Target, a PD-(D/E)XK nuclease domain-containing protein from Legionella: MKQGGSYANSSGGVLEGLVEFALTKKGFTVVRYKDWKLNPSSYGEELLLKNVPYEGLYKHASATEFVLMSKAYNLNTRIECKWQQVSGSVDEKLPYLFLNCSEKMMEPHIIILLDGGGAKPGAIEWLRDACEKFNIKEASTSKRKIDLMTHVTHNQF

Starting antibody Fv: VH: QVQLVQSGAEVKKPGASVKVSCKVSGYSITGLVIHWVRQAPGKGLEWMGGFYSVYGGAIYAQKFQGRVTMTEDTSTDTAYMELSSLRSEDTAVYYCATSKDYSVPSTGFDPWGQGTLVTVSS VL: QSVVTQPPSVSAAPGQKVTISCSGSSSKIGQYSVSWYQQLPGTAPKLLIYDDDERASGIPDRFSGSKSGTSATLGITGLQTGDEADYYCGTYDTRLKELVFGGGTKLTVL

The predicted pose of the binder on its target:
């Protein structure tokens, strides 16, 4: 169900829009997963797929905001966006997010975009450490990695 | 209730430039995405580009790349579209409009300015 | 040249229903969301429908949108003389990576 409405009281979608803006500037095609899956060959090979499903830890349907695919750059990257302006329950959700990233998302590269300023420093540092430990462990095997990005700007893409 | 009010009609000669303004009231322009759409007399709508204040940049339609510049002055909440090297086929009403959200590409435009007629004649 | 096609005109009597189609190659209509605009004579366009089938704020439910395959449709029921206007669809061309509009449809209410 899409949110209908105006800009007036919403900062939602800022982080998602930043990714879309940056990759559009780099020539990627933005397409909804639900449209892409009906005819994948019609969209080319430099894609930013939106709202891409995966099966979560408890076997329920979940989705991330994007999967970035590129033949030219050899990319297959799942992107999860978390925007929080006020401290709250997001801190409790970071371990669950990490477990989904490490155990259920199958892409070789995962990016967690965390911004808005509201997450507690200890929670952010825990997540950063968890990602680093995962990456060290996987470097000699699967070569999968999880990157945490904070204070995101369009120049980082 | 965001409102967009545009500058008045202009008459220009071929080869000149025009800069149309679009003043935002009822909201800060820094929280909006402003697009520009033109309509030649008796013709349909043609998208020219959009300026994303929050990201500090624009995406232009290829037809206008190199001739169009979209900017904002956040201190006056005013967006600008400048079109250079004008030709007679650039005669049109130029509209500014707000994207409904931050999506790229936009899912729709609401509200619209009243339009600015630019006439290019010798 | 627009490759998003609308009929140039449609007409119907007050109280009746019309549909206005917006069609194109699968690379345009079937690939992203469609929006619809009403342009009354001498005025700026006004958003009716966005994201295929969502009504804009203040738009009565006699306006509806749908999309199937490579075609989108604006439906208007209970036609009123004030509905006489030009109607445009808008979408995203994934090859050009640009927003595009259909050529427009003139609705006459007789």
């Amino acid at each position: 169900m899409k949110q209908g409405g105006s800009y007036a009281n919403s900062s939602g979608g800022v982080l998602e829009g930043l990714v879309e803006f940056a990759l559009t500037k780099k020539g990627f095609t933005v397409v909804r997963y639900k449209d892409w899956k009906l005819n994948p060959s019609s969209y080319g090979e430099e894609l930013l797929l939106k709202n891409v499903p995966y099966e979560g830890l408890y076997k329920h349907a979940s989705a991330t905001e994007f999967v970035l695919m590129s033949k030219a750059y050899n990319l297959n990257t799942r992107i999860e966006c978390k925007w929080q302006q006020v401290s709250g329950s997001v801190d409790e959700k970071l371990p669950y997010l990490f477990l989904n990233c490490s155990e259920k998302m199958m892409e070789p590269h995962i990016i967690i975009l965390l911004d808005g300023g509201g997450a507690k420093p200890g929670a952010i540092e825990w997540l950063r450490d968890a990602c680093e430990k995962f990456n060290i462990k996987e470097a000699s095997t699967s070569k999968r990695k999880i990157d945490l990005m904070t204070h995101v700007t369009h120049n980082q893409f | 209730q965001v409102q967009l009010v545009q500058s008045g009609a202009e008459v220009k000669k071929p080869g000149a430039s025009v800069k149309v303004s679009c003043k935002v009231s009822g909201y800060s322009i820094t929280g909006l995405v402003i697009h520009w759409v033109r309509q030649a007399p008796g013709k349909g709508l043609e998208w020219m580009g959009g300026f994303y204040s929050v990201y500090g940049g624009a995406i232009y339609a290829q037809k206008f790349q190199g001739r169009v510049t979209m900017t904002e002055d956040t201190s006056t909440d005013t967006a600008y579209m400048e079109l250079s090297s004008l030709r007679s086929e650039d005669t049109a009403v130029y509209y500014c409009a707000t994207s409904k959200d931050y999506s790229v590409p936009s899912t729709g435009f609401d509200p619209w300015g009243q339009g600015t007629l630019v006439t290019v004649s010798s | 040249q627009s490759v998003v096609t609308q009929p140039p005109s449609v007409s119907a009597a007050p109280g009746q229903k019309v549909t206005i189609s917006c069609s194109g190659s699968s690379s345009k209509i079937g690939q992203y969301s469609v929006s619809w605009y009403q342009q009354l004579p001498g005025t700026a366009p006004k958003l009716l429908i966005y994201d295929d089938d969502e009504r804009a704020s203040g738009i009565p439910d006699r306006f509806s949108g749908s999309k199937s395959g490579t075609s989108a449709t604006l439906g208007i029921t209970g036609l009123q003389t004030g509905d006489e206007a030009d109607y445009y669809c808008g979408t995203y061309d994934t090859r050009l990576k640009e927003l595009v509009f259909g050529g427009g449809t003139k609705l006459t209410v007789l």

The site centers on a helical stretch of the target, Val14 to Lys25, and the neighboring strand, Thr29 to Arg32. The heavy chain (HC) covers the helix and reaches Tyr7, while the light chain (LC) lies along the strand. Antibody residues are marked HC or LC and numbered sequentially along each chain; unmarked residues belong to the target. Every structure and binding effect described here is computed, not measured.

## Step 1: HC G31V, HC V104M, LC S33E

HC Val104, in CDR-H3, packs against Glu20 and Phe21 and hydrogen-bonds to Glu20 through its own backbone. HC Gly31 grazes Tyr7, and LC Ser33 grazes Arg32. If these substitutions were made, binding would probably be severely compromised.

The variant has no reliable pose. Methionine may be too long for the valine's place against the helix, but any of the changes could be responsible.

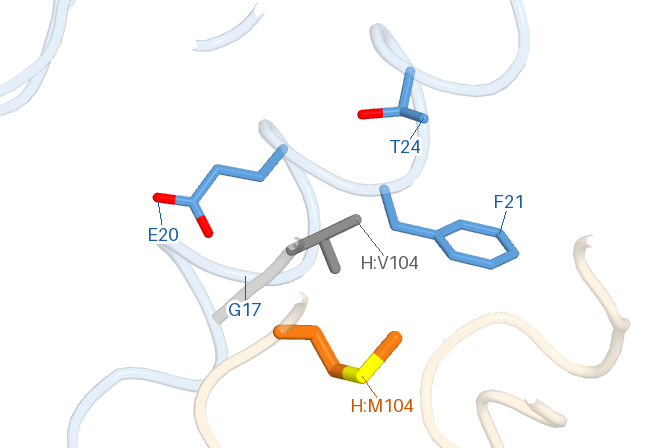
HC V104M overlaid on the earlier pose near Glu20 and Phe21, with the old side chain gray, the new one orange and target residues blue. These views use one predicted model apiece and draw its polar contacts as dashes; the description keeps to bonds found in a majority of the models.

## Step 2: HC P105T, HC G108A

In CDR-H3, HC Pro105 rests on Val30, and HC Gly108 has no stable contact. This pair, applied to the starting design, yields a predicted tighter binder and becomes the running best.

The new side chains touch the target only lightly, but the pose shifts. HC Ser103 gains a hydrogen bond to Glu20, LC Gly30 a backbone hydrogen bond to Arg32, and HC Lys100 a contact with Tyr7. Losses include the LC Asp52 salt bridge to Arg32 and the LC Tyr32 hydrogen bond to Lys50. Proline and glycine both shape backbones, so the benefit may come from the loop settling differently.

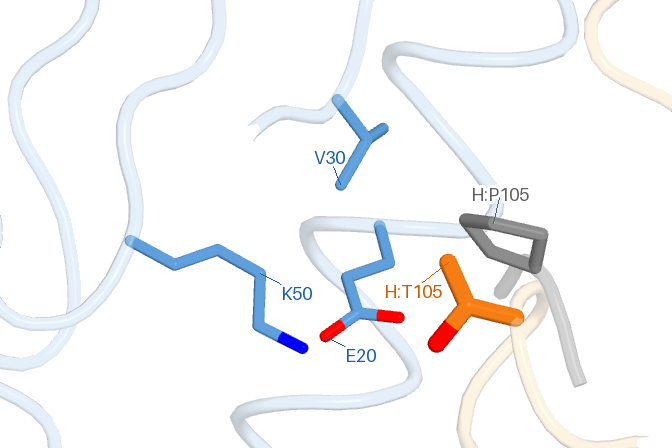
HC P105T beside Glu20, Val30 and Lys50.

## Step 3: HC S103N, HC T105N

HC Ser103 hydrogen-bonds to Glu20, and HC Thr105 brushes Glu20, Val30 and Lys50. In this variant, the modelled interaction is greatly weakened.

Both asparagines keep those contacts, and HC Asn103 adds packing against Glu20, so the contacts do not explain the drop. The pose moves, perhaps to accommodate the larger amides.

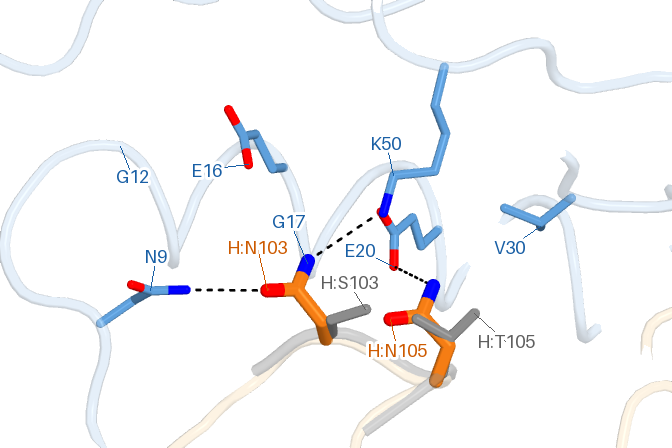
HC S103N and T105N around Glu20, Val30 and Lys50.

## Step 4: HC G57M, HC T98V

HC Gly57, in CDR-H2, just reaches Phe21, and HC Thr98 just reaches Tyr7. According to the prediction, these substitutions make the antibody much worse at holding the target.

No dependable pose emerges. Glycine may permit a turn or close approach that methionine cannot, though the lost threonine hydroxyl could also matter.

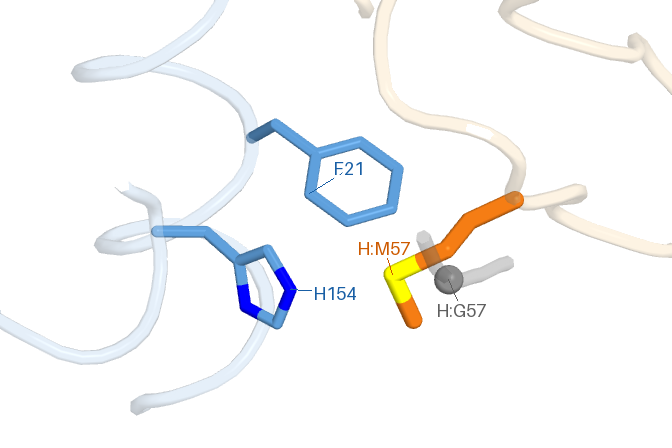
HC G57M near Phe21 and His154.

## Step 5: LC S33D

LC Ser33, in CDR-L1, has no persistent contact in the running best. If it became aspartate, binding would probably improve, and this substitution is carried forward.

The aspartate makes no persistent contact either. Attraction to the positively charged Arg32 is a plausible reason for the gain. Glutamate here in step 1 came with other changes, so that result says little about charge.

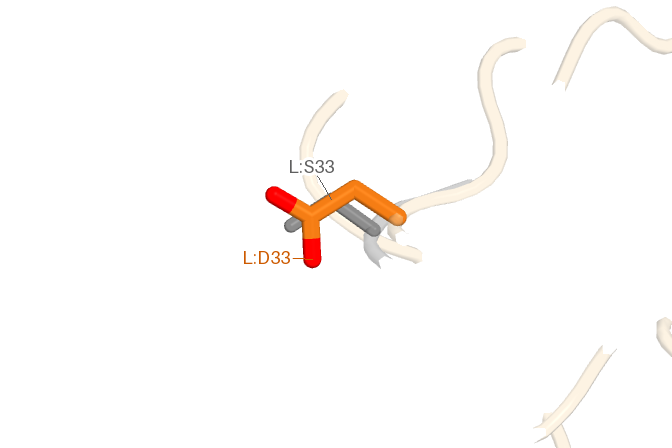
LC S33D, with no target residue close enough to draw.

## Step 6: LC Y50D, LC K97R

LC Lys97, in CDR-L3, lies across Gly27, Phe28 and Thr29, while framework LC Tyr50 makes no regular contact. Together, the substitutions yield a predicted looser binder.

Arginine keeps the charge but loses Phe28, suggesting that lysine's slimmer tip fits better. Removing the tyrosine ring could also disturb the antibody's own packing.

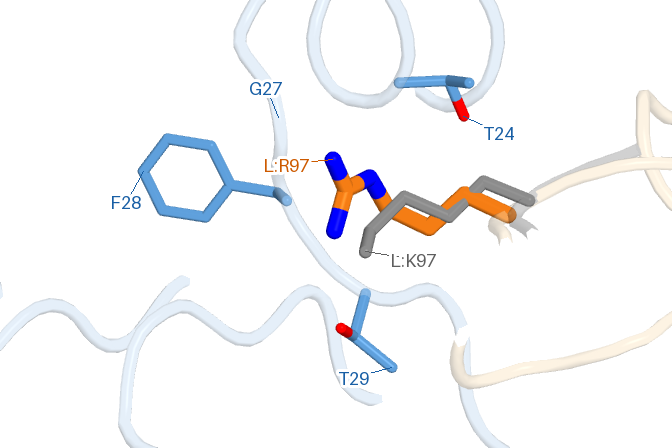
LC K97R beside Thr24, Gly27, Phe28 and Thr29.

## Step 7: HC Y52L, HC G57Y, HC Y102N

HC Tyr52 packs against Phe21, HC Gly57 skims the same ring, and HC Tyr102 rests on Val14. In this variant, the computed interaction is sharply weakened.

The complex cannot be placed with confidence. Stripping two rings from hydrophobic partners while adding one in place of glycine probably spoils the fit along the helix.

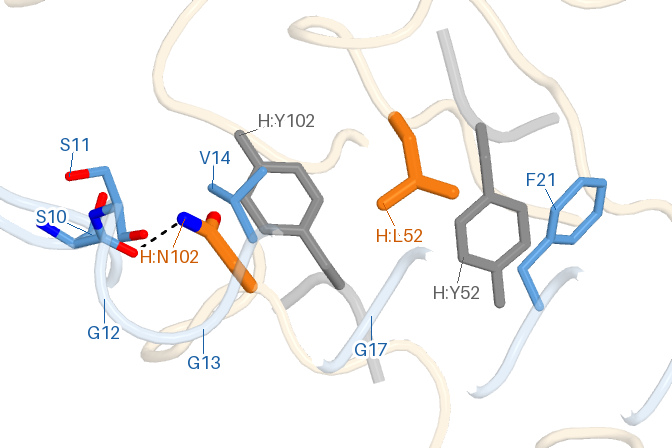
HC Y102N and Y52L near Val14, Gly17 and Phe21.

## Step 8: HC Y55R, HC G57P, HC V104E

HC Tyr55 packs against Gly17, Leu18 and Phe21, hydrogen-bonds to the backbone of Val14 and Leu18, and bonds to His154 through its own backbone. HC Gly57 and HC Val104 also meet Phe21. The prediction is that this trio leaves the antibody far less able to hold the target.

There is no trustworthy pose. Arginine brings charge to a hydrophobic patch, glutamate may repel Glu20, and proline restricts the backbone; any could be costly.

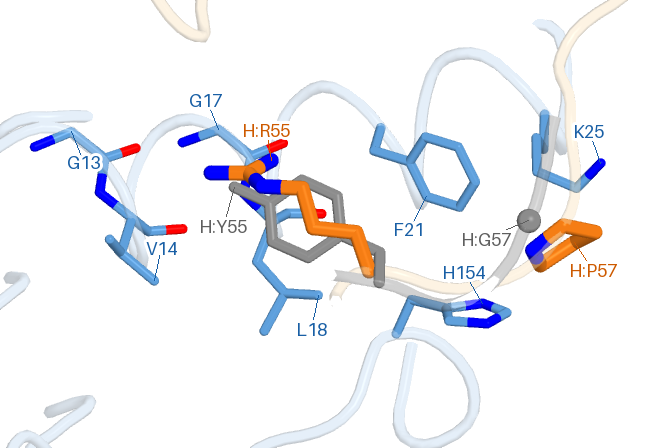
HC Y55R and G57P overlaid on the earlier pose near Val14, Leu18, Phe21 and His154.

## Step 9: HC D110E, LC S57A

HC Asp110 brushes Gly4 and Gly5, and LC Ser57, in CDR-L2, leans on Gln3. With these substitutions, binding would probably be essentially untouched, and the running best stands.

The pose shifts and both positions lose their contacts, suggesting that these touches on the target's N-terminus contribute little.

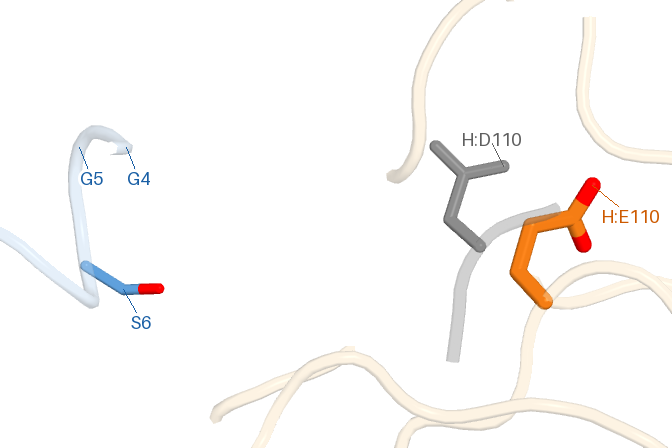
HC D110E near Gly4, Gly5 and Ser6.

## Step 10: HC Y102M, LC S57T

HC Tyr102 sits against Val14, and LC Ser57 against Gln3. The pair yields a binder predicted to be equivalent to the running best, and is not kept.

Methionine only grazes Gly13 and Gly17, while the threonine's backbone hydrogen-bonds to Tyr7. Either the ring is dispensable or the two changes offset each other.

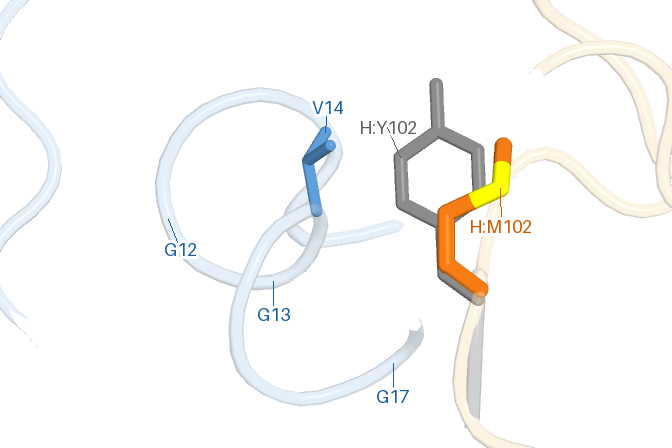
HC Y102M beside Gly12, Gly13, Val14 and Gly17.

## Step 11: HC V104R, LC S57Q

HC Val104 nestles against Glu20 and Phe21, and LC Ser57 meets Gln3. In this variant, the predicted interaction is drastically weakened.

No credible pose is found. Since LC position 57 appears to tolerate alanine and threonine, arginine is the likelier cause. It could in principle pair with Glu20, but may simply not fit.

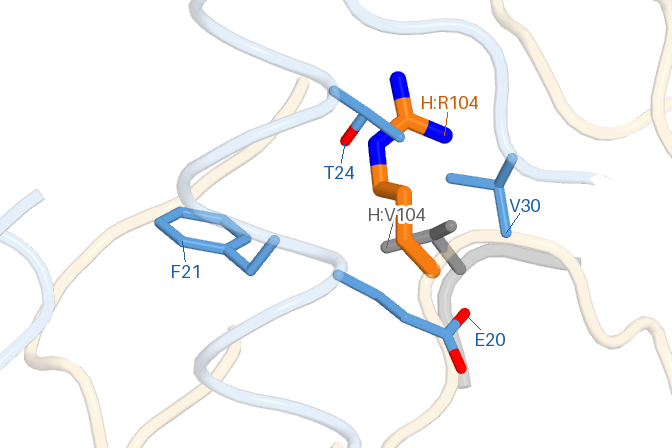
HC V104R near Glu20, Phe21, Thr24 and Val30.

## Step 12: HC V104Y, LC Y32F

HC Val104 contacts Glu20 and Phe21, while LC Tyr32 hydrogen-bonds to the backbone of Val30. According to the prediction, these changes make the antibody far worse at holding the target.

The pose is again unresolved. Phenylalanine lacks the hydroxyl for that bond, and tyrosine may crowd the helix. Methionine, glutamate, arginine and tyrosine are all larger than valine, suggesting a size limit at HC position 104, though none is tested alone.

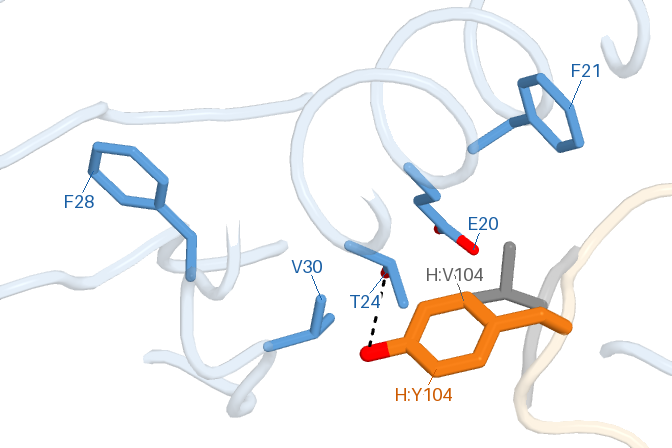
HC V104Y among Glu20, Phe21, Thr24, Phe28 and Val30.

## Step 13: HC A58D, HC I59V

In CDR-H2, the backbone of HC Ala58 hydrogen-bonds to Lys25, and HC Ile59 spans Phe21 and Thr24. If both were substituted, binding would probably suffer heavily.

Aspartate keeps the backbone bond but forms no salt bridge with Lys25, and the shorter valine loses Thr24. LC Lys97 also loses Phe28. Reduced packing may outweigh a new hydrogen bond from HC Ser103 to Lys50.

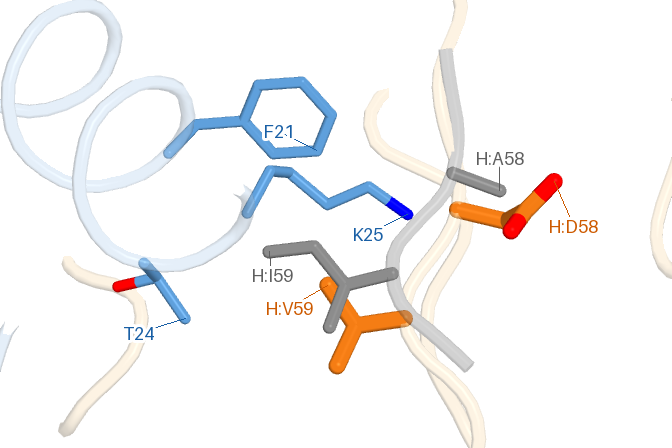
HC I59V and A58D beside Phe21, Thr24 and Lys25.

## Step 14: LC K28N

LC Lys28, in CDR-L1, lightly touches Ser42 and Tyr43. Asparagine here yields a predicted looser binder.

Those touches vanish and the pose shifts. LC Gln31 trades its hydrogen bond to Tyr43 for contacts with Arg32, and LC Thr94 gains a bond to the Val30 backbone. The lysine may help position the loop despite its slight contact.

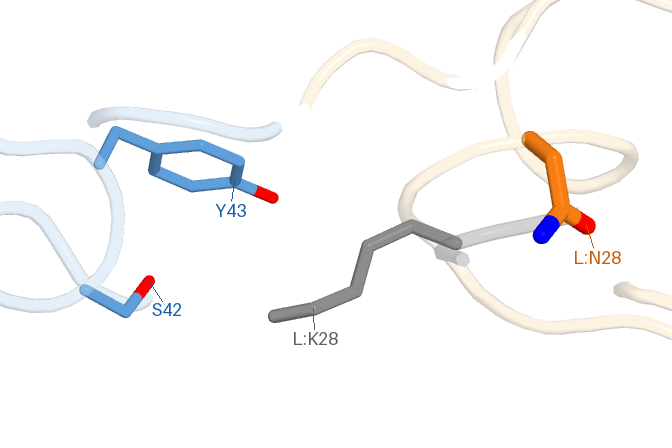
LC K28N near Ser42 and Tyr43.

## Step 15: HC T105D, LC Y50G

HC Thr105 skims Glu20 and Val30, and LC Tyr50 has no lasting contact. In this variant, the modelled interaction is weakened.

Aspartate forms a salt bridge with Lys50 but sits near the like-charged Glu20. The pose shifts, HC Ser103 loses its bond to Glu20, and HC Val104 leaves Phe21. Repulsion is a likely contributor, although losing LC Tyr50, as in step 6, may also count.

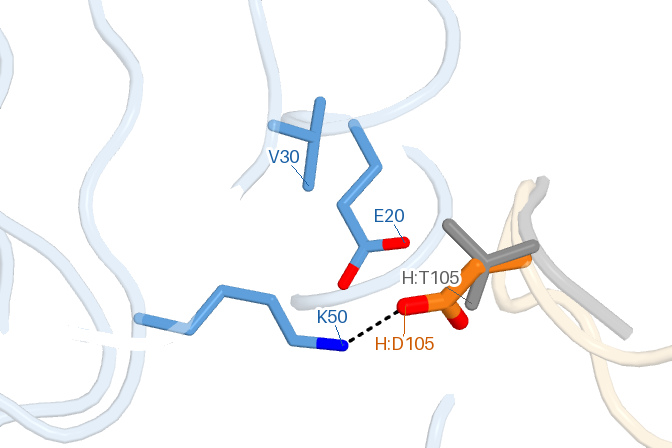
HC T105D among Glu20, Val30 and Lys50.

## Step 16: LC Q31A, LC T94S, LC L99A

LC Gln31 packs against Asp35 and Tyr43 and hydrogen-bonds to the latter. In CDR-L3, LC Thr94 grazes Thr29, and LC Leu99 has no stable contact. According to the prediction, the trio makes the antibody better at holding the target, and it is kept.

In the shifted pose, LC Ala31 retains both packing partners and makes a backbone hydrogen bond to Arg32. LC Ser94 and the backbone of LC Ser26 engage Tyr43, and HC Val104 reaches Val30. Smaller side chains may let the loops sit closer, though the credit cannot be divided.

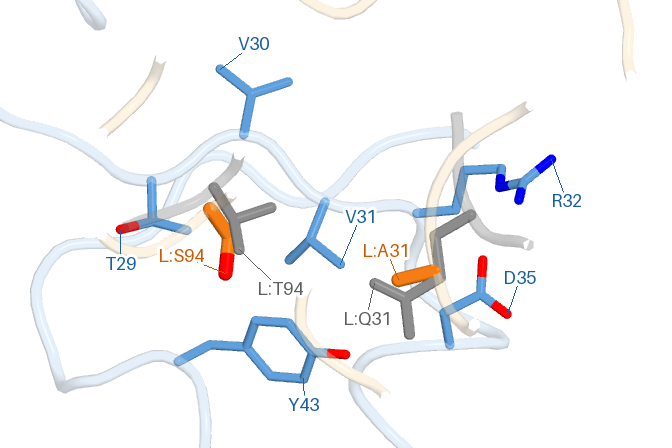
LC Q31A and T94S near Thr29, Arg32, Asp35 and Tyr43.

## The resulting design

The overall best carries HC P105T and G108A with LC Q31A, S33D, T94S and L99A. It has a confidently modelled interface and is predicted to bind far better than the start.

Final sequence: VH: QVQLVQSGAEVKKPGASVKVSCKVSGYSITGLVIHWVRQAPGKGLEWMGGFYSVYGGAIYAQKFQGRVTMTEDTSTDTAYMELSSLRSEDTAVYYCATSKDYSVTSTAFDPWGQGTLVTVSS VL: QSVVTQPPSVSAAPGQKVTISCSGSSSKIGAYDVSWYQQLPGTAPKLLIYDDDERASGIPDRFSGSKSGTSATLGITGLQTGDEADYYCGTYDSRLKEAVFGGGTKLTVL

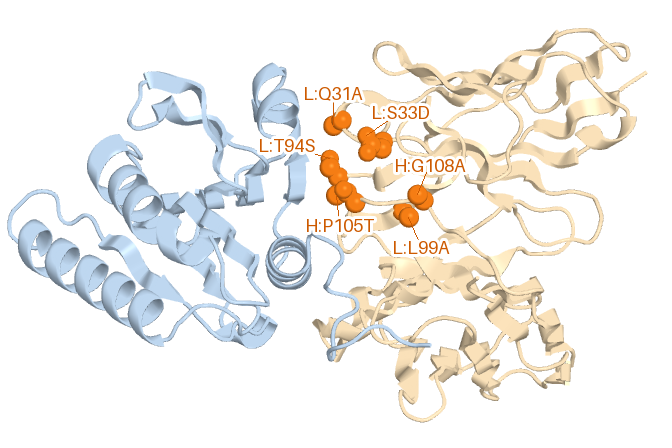
The final complex, with the target pale blue, the antibody pale orange and substituted side chains as orange spheres.

## What this target wants

On the helix, the predictions favor aromatic HC Tyr52 and Tyr55 and aliphatic HC Ile59 around Phe21, with glycine at HC position 57. Near Glu20 and Val30, they favor compact, uncharged residues: HC Ser103, Val104 and Thr105.

Along the strand, they favor LC Tyr32 for its bond to the Val30 backbone, LC Lys97 across Gly27 to Thr29, and an acidic LC Asp33, which forms a salt bridge with Arg32 in the final model. Around Tyr43, small LC Ala31 and Ser94 and the original LC Lys28 are preferred.

The predictions argue against bulk at HC positions 57 and 104, negative charge beside Glu20, trimming the packing on the helix, and removing LC Tyr50. These cautions rest on combined substitutions, so each remains an inference.